# Substitutions in a minibinder against an AMIN-like domain

Our target is an AMIN-like domain-containing protein from Actinomycetes.

Target sequence: MPTLLRIRSATHAGYDRITFDFVGALPGYEVRYVDKVVEDGSGRTVTMPGRRYVQIRFEPAQAHSDSGDTAVTPRRMPLGYPMLRGYVINGDFEAVLSVALGLDDVVAFRVGEIPGTPGRIYVDVAA

Starting minibinder sequence: DFPPIAEIKFRIVPRGAPDEAGRREEYVLPAKTREEAEELLRKQIREIERRIREERLTLLEFEARVIRKR

Here is the predicted structure of the unmutated complex.
């Protein structure tokens, strides 16, 4: 099963990038704007940095190791970039890994894959 | 509610490489009006076509549309 190793982020000229490193095959994914962020399962509203939200769902995927070896970065992370204000892992259940991004506005974004070991999926939000 | 969005999803591979080496890319381009979204879509498609030629890629999958909110 694709397993998240780490989340990396950086600001660049014209965009802020967040990258998800996966062990195994890259998962399928869906990335879209949402009105609010909720915790998977419970449906409780998640408070996080930002004014607009992008929901990422990876499937099949998980953010925990069956062996307990991989520690994913903090579940909630404020970020001080021009547009990308933070992320939250808002679900890791039944092979669906959910990560929400907090942005300051509705902006263009792109999603891409970088094959390799580890494989990577990135999201760039215009900044 | 969200503005109109030009959405492009595609999958590309280096020419001559197996299809399994293909990678997916997606662009989501919000606009103030449907007309602007359609213009952004056309512009981005031209950039993608230019990139495919210049980087010697094969286009495996392609989907482009404007998504509207009521």
């Amino acid at each position: 099963m694709p397993t998240l190793l780490r989340i990396r982020s950086a600001t660049h000229a014209g965009y802020d990038r967040i990258t998800f490193d996966f062990v195994g095959a890259l998962p399928g994914y869906e990335v879209r704007y949402v009105d609010k962020v909720v915790e998977d399962g419970s449906g409780r509203t998640v408070t996080m940095p930002g004014r607009r939200y992008v929901q990422i769902r990876f499937e099949p995927a998980q953010a925990h190791s069956d062996s307990g070896d991989t520690a994913v970065t903090p579940r909630r992370m404020p970020l001080g970039y021009p547009m990308l204000r933070g992320y939250v892992i808002n679900g890791d259940f039944e092979a669906v890994l959910s990560v929400a991004l907090g942005l300051d506005d509705v902006v263009a974004f792109r999603v891409g894959e970088i094959p390799g070991t580890p494989g990577r999926i990135y999201v760039d939000v215009a900044a | 509610d969200f503005p109109p969005i030009a959405e492009i999803k595609f999958r590309i591979v280096p020419r001559g490489a197996p299809d399994e080496a293909g990678r997916r890319e997606e662009y989501v381009l919000p606009a103030k009006t449907r007309e602007e979204a359609e213009e952004l879509l056309r512009k981005q498609i031209r950039e993608i076509e230019r990139r495919i030629r210049e980087e010697r890629l094969t286009l495996l999958e392609f989907e482009a549309r404007v998504i509207r909110k009521r």

None of these binders has been made or tested; every structure and outcome is a computed prediction.

## 1. Y27F

We begin in the binder's second strand, where Y27 rests against target R110, and Y27F removes its hydroxyl. The prediction is a large setback from the starting design, which remains our running best.

The mutant cannot be placed reliably on the target. The hydroxyl may matter beside that arginine, but we have no contacts to confirm it.

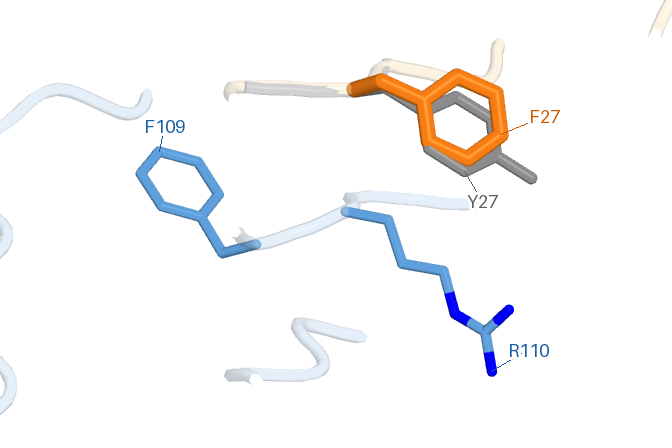
Y27F laid onto the earlier design's pose, with the old side chain gray, the new one orange, and target F109 and R110 blue. Here and below, any dashes link polar atoms that lie close in one sampled model; the text counts only contacts that most of the models share.

## 2. R23A

On the same strand, R23 only grazes target E113, and R23A trims it to a methyl group. This mutant is predicted to bind on par with the running best, so we keep arginine.

Alanine sits against target E113 and P115, perhaps making up for whatever the longer side chain offers.

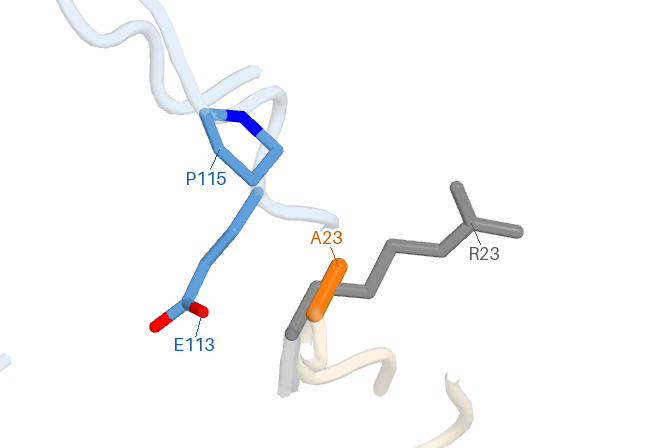
R23A beside target E113 and P115.

## 3. L29F

Further along the strand, L29 brushes target A108. With L29F, an aromatic ring takes its place, and predicted binding is much lower.

No dependable binding position emerges. So faint an original contact does not explain so large a loss.

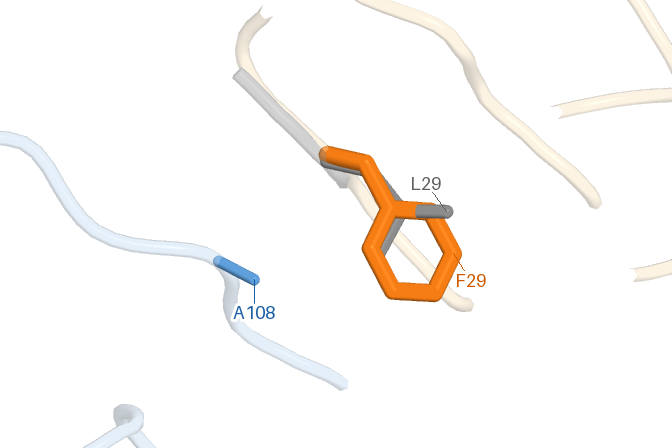
L29F beside target A108.

## 4. R11K

Now to the binder's first strand, where R11 has no lasting contact with the target. R11K keeps the positive charge, and in the model, binding probably deteriorates.

The mutant's placement is uncertain, and the contacts offer no explanation. Arginine might support the binder's own fold.

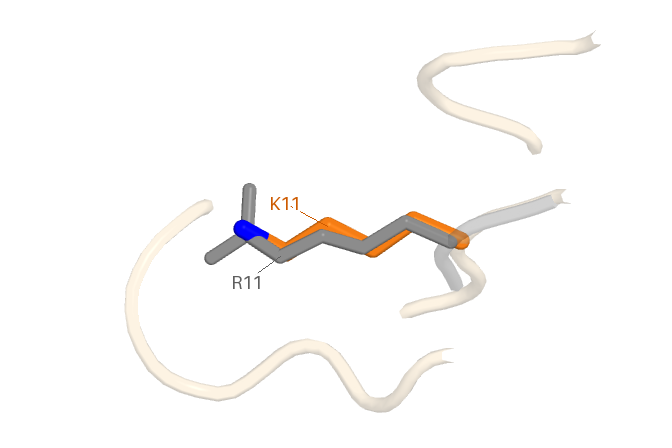
R11K, with no target residue close enough to be drawn.

## 5. E25F

Back on the second strand, E25 lightly touches target V111 and G112, and E25F trades its charge for a hydrophobic ring. The modeling suggests that this loosens binding greatly.

We get no trustworthy arrangement of the two chains. A nearby valine is apparently not enough to make a site for a ring.

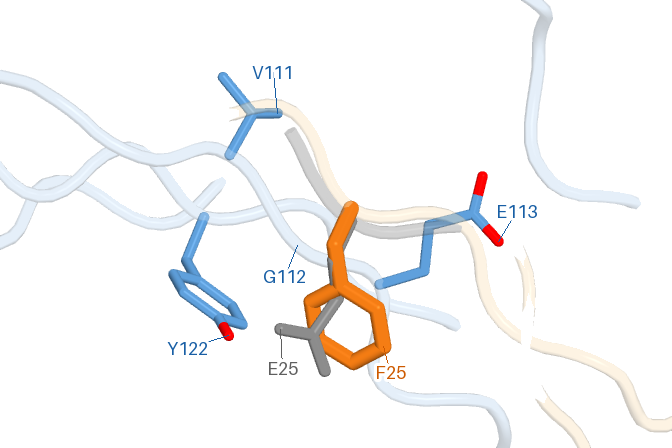
E25F laid onto the earlier design's pose, with target V111, G112, E113 and Y122.

## 6. P30L

Binder P30 nestles against target V106, V107 and A108. P30L offers them a larger, more flexible side chain. By the model's reckoning, this is a far weaker binder than the running best.

It finds no convincing seat on the target. Proline's compact shape, or its restraint on the backbone, may be what suits this spot.

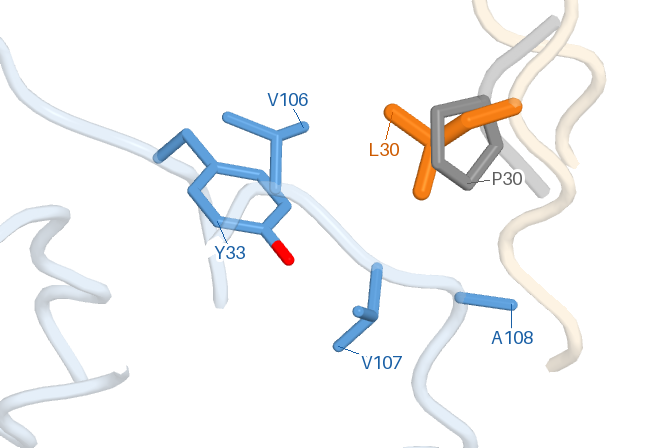
P30L with target Y33, V106, V107 and A108.

## 7. E26L

Binder E26, also in the second strand, lies against target V111, and their backbones share a hydrogen bond. E26L makes the side chain nonpolar. The prediction is a large improvement, and this mutant becomes the running best.

Leucine keeps both interactions with V111 and also reaches target V31. Burying a carboxylate beside valines costs it favorable contact with water, so leucine probably suits this hydrophobic patch much better.

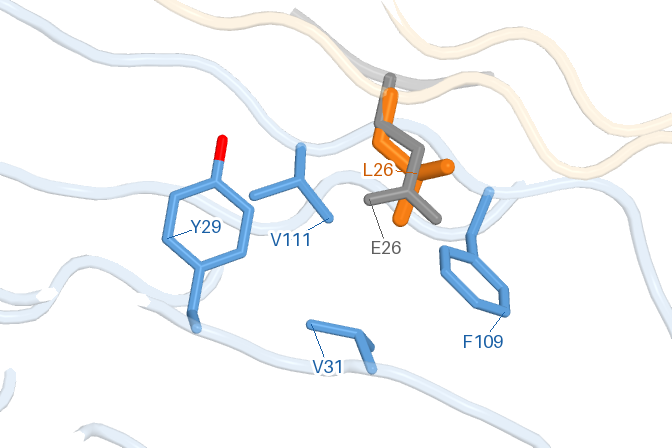
E26L with target Y29, V31, F109 and V111.

## 8. R23A

With E26L carried forward, binder R23 now leans on target P115. We try R23A in this setting, and the mutant is predicted to be looser than the running best.

Alanine loses P115 and only skims target E113. The long side chain seems to contribute here, so a substitution's effect can depend on its background.

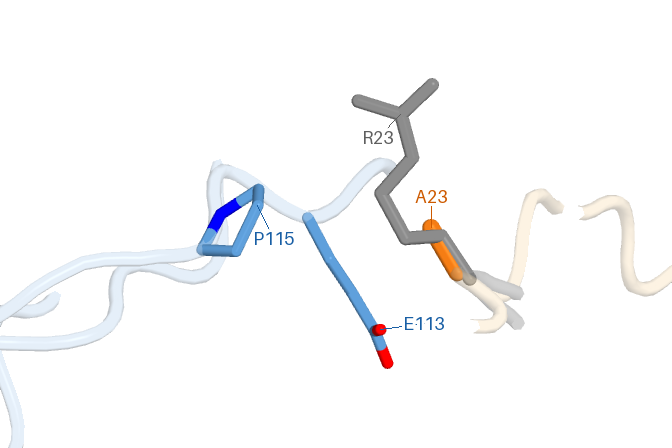
R23A near target E113 and P115.

## 9. G22H

In the loop just before the second strand, G22 makes glancing contact with target E113. For G22H, which adds an imidazole side chain, computed binding is lower.

Histidine has the same marginal contact. It gains nothing visible, and the loop may need the backbone freedom of glycine.

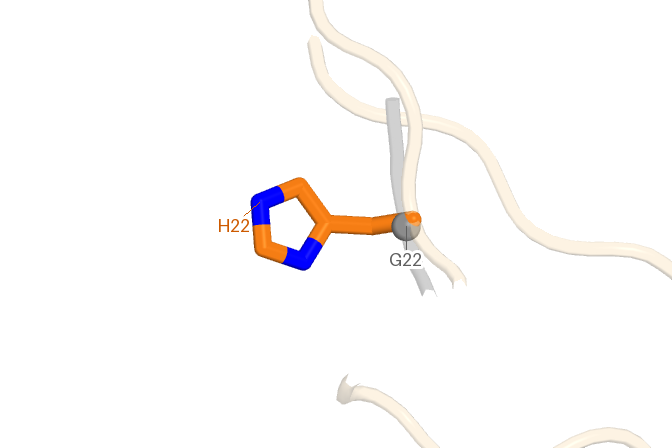
G22H, with no target residue near enough to be drawn.

## 10. L26F

We return to binder L26, which contacts target V31 and V111 and pairs with the V111 backbone. With the bulkier L26F, modeled binding probably deteriorates.

Phenylalanine retains all of that and adds target F109. Notice that an extra contact need not help: the rigid, flat ring may fit less comfortably than branched leucine.

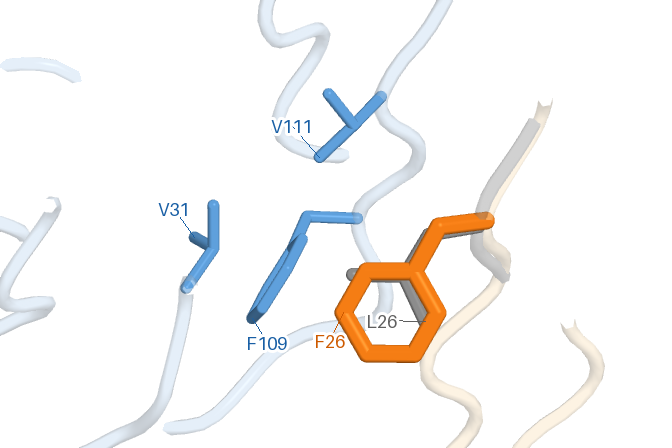
L26F with target V31, F109 and V111.

## 11. L26Y

L26Y replaces the same leucine, against target V31 and V111, with a ring bearing a hydroxyl. The modeled complex suggests much looser binding than the running best.

Tyrosine makes the contacts phenylalanine does, plus a hydrogen bond to the V31 backbone, while binder F2 loses touch with target D35. Accommodating the longer, polar side chain may shift the binder at a cost that the bond cannot repay.

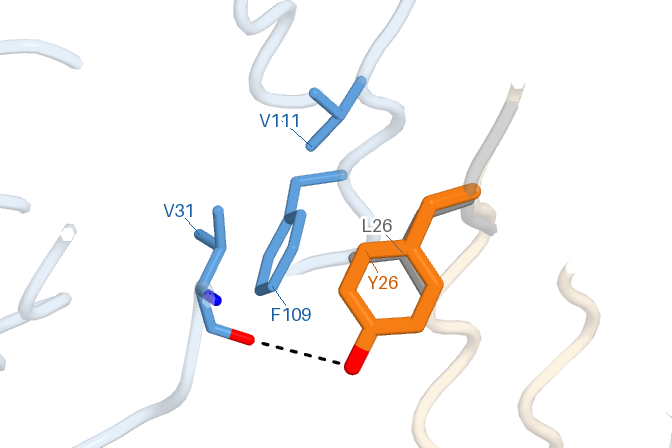
L26Y with target V31, F109 and V111.

## 12. R24L

In the running best, second-strand R24 hydrogen-bonds to the backbone of target P27 and lies against Y29 and E113. It also forms a salt bridge and a backbone hydrogen bond with E113. By the model's reckoning, R24L is a far weaker binder.

Only the Y29 contact survives. Leucine presumably lacks the reach, charge and hydrogen-bond donors this site calls for.

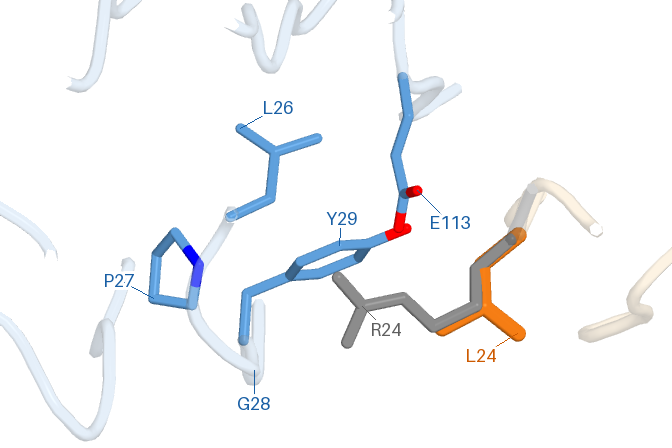
R24L with target L26, P27, G28, Y29 and E113.

## 13. P30Y

P30Y puts a large aromatic residue where the binder's proline meets target V106, V107 and A108. The predicted result is a large setback.

As with leucine, the model cannot settle on a complex. Both results fit a preference for something small and rigid.

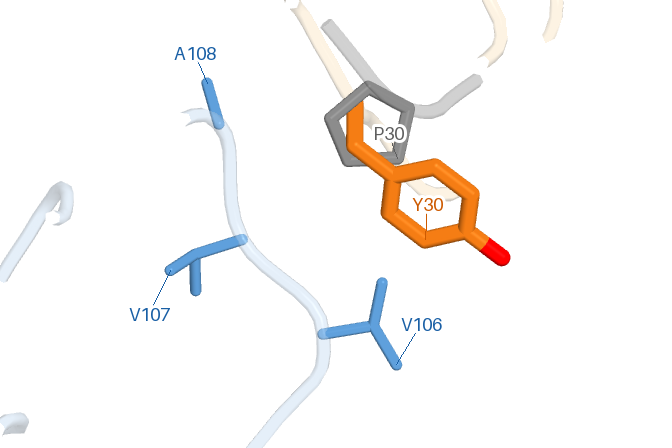
P30Y with target V106, V107 and A108.

## 14. R24W

R24W brings an indole ring to the position where arginine links target P27, Y29 and E113. We expect this mutant to be far looser than the running best.

All we find is a backbone hydrogen bond to target Y29. Like leucine, tryptophan loses P27 and E113, suggesting that bulk cannot replace arginine's polar network.

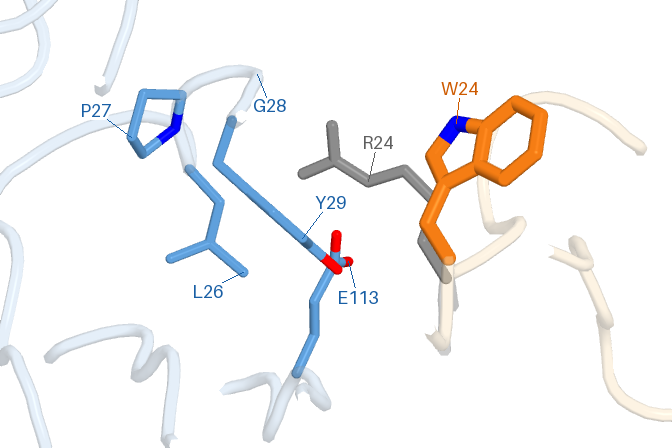
R24W with target L26, P27, G28, Y29 and E113.

## 15. K69H

Now consider the binder's C-terminal tail, where K69 makes no consistent target contact. For K69H, predicted binding is higher, and the substitution joins E26L in the running best.

Histidine settles against target R32 and Y33 and hydrogen-bonds to the Y33 backbone. Being mostly uncharged, it probably approaches R32 more easily than lysine, giving the tail a foothold.

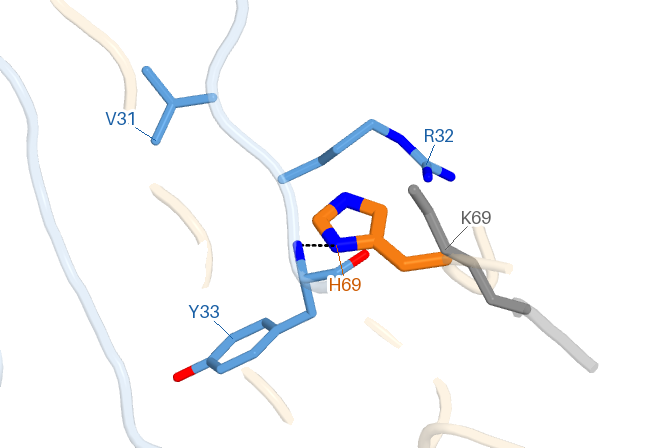
K69H with target V31, R32 and Y33.

## 16. L29F

In this new background, binder L29 still only brushes target A108, and we revisit L29F. According to the model, binding probably deteriorates.

This time we do get a complex, with the ring resting on A108. That closer contact does not explain the loss, though the ring might crowd the binder's own structure.

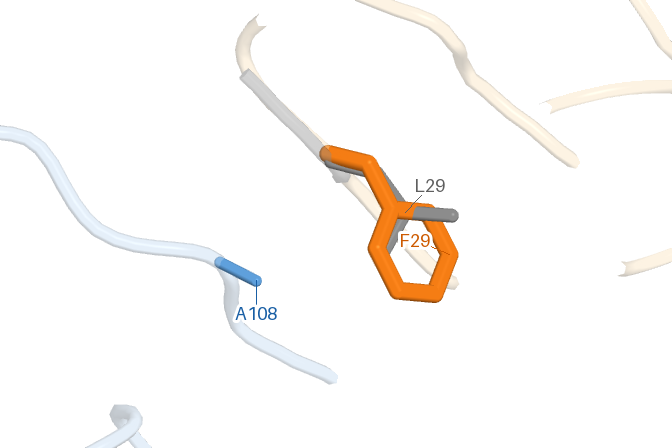
L29F near target A108.

## 17. F2Y

In the binder's N-terminal loop, F2 lies across target Y33, V34, D35 and V106. F2Y adds a hydroxyl, and the modeled complex suggests that this loosens binding.

Tyrosine keeps those neighbors, reaches target R52 and hydrogen-bonds to the V34 backbone. The contacts alone do not account for the result; stripping water from the hydroxyl may cost more than the bond returns.

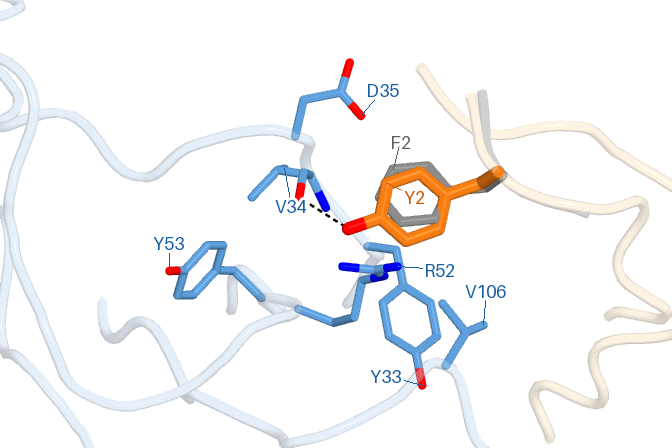
F2Y with target Y33, V34, D35, R52, Y53 and V106.

## 18. L26K

L26K places a positive charge where the binder's leucine touches target V31 and V111. By the model's reckoning, this is a much weaker binder than the running best.

Lysine keeps the V111 interactions but trades packing against V31 for a hydrogen bond to its backbone. Meanwhile, binder H69 loses its hold on target Y33. Recalling glutamate, we can infer that this patch disfavors either charge.

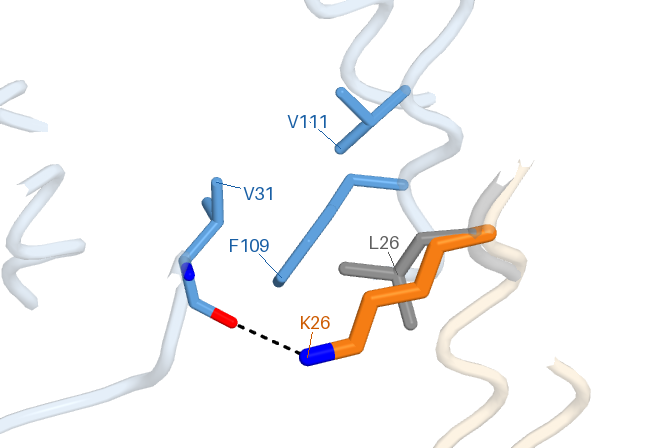
L26K with target V31, F109 and V111.

## 19. R23A

Binder R23 still rests on target P115, and we apply R23A on top of E26L/K69H. The prediction is a neutral change, so the running best stands.

Alanine gives up P115 and grazes target E113, while binder L26 gains contact with target Y29. That gain may offset the loss seen with E26L alone.

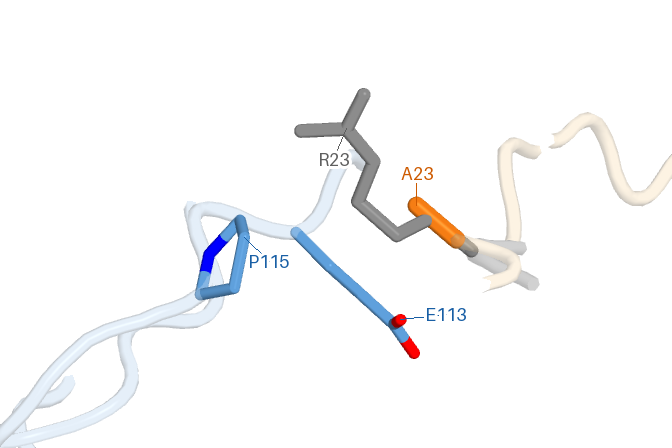
R23A with target E113 and P115.

## What this target wants

Our overall best design is E26L/K69H, predicted to bind far better than the start, with a confidently modeled interface.

Final sequence: DFPPIAEIKFRIVPRGAPDEAGRRELYVLPAKTREEAEELLRKQIREIERRIREERLTLLEFEARVIRHR

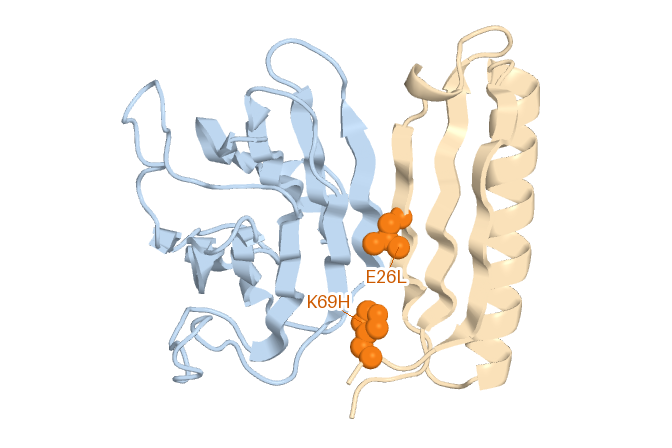
The whole final complex, with the target pale blue, the binder pale orange and the E26L/K69H side chains as orange spheres.

So what should we take home? The predictions favor a binder strand paired with the target's, with backbone hydrogen bonds from binder L26 to target V111 and from binder V28 to target F109. Along that strand, they favor arginine at 24 to bridge target P27 and E113, a medium-sized aliphatic side chain at 26 for V31 and V111, and proline at 30 against V106 through A108.

The binder's two ends complete the modeled interface. Phenylalanine is preferred to tyrosine at 2, with neighboring P3 also covering target V106. Histidine is preferred to lysine at 69, beside target R32 and Y33, while binder R70 adds a backbone hydrogen bond to R32.

The predictions argue against charges or aromatic rings at binder position 26, hydrophobic replacements at 24 and larger residues at 30. They also favor keeping binder Y27, along with R11, G22, E25 and L29, although those four have little or no target contact. And they caution us against judging by added contacts: tyrosine gains a hydrogen bond at both 2 and 26, yet each mutant is predicted to bind more weakly.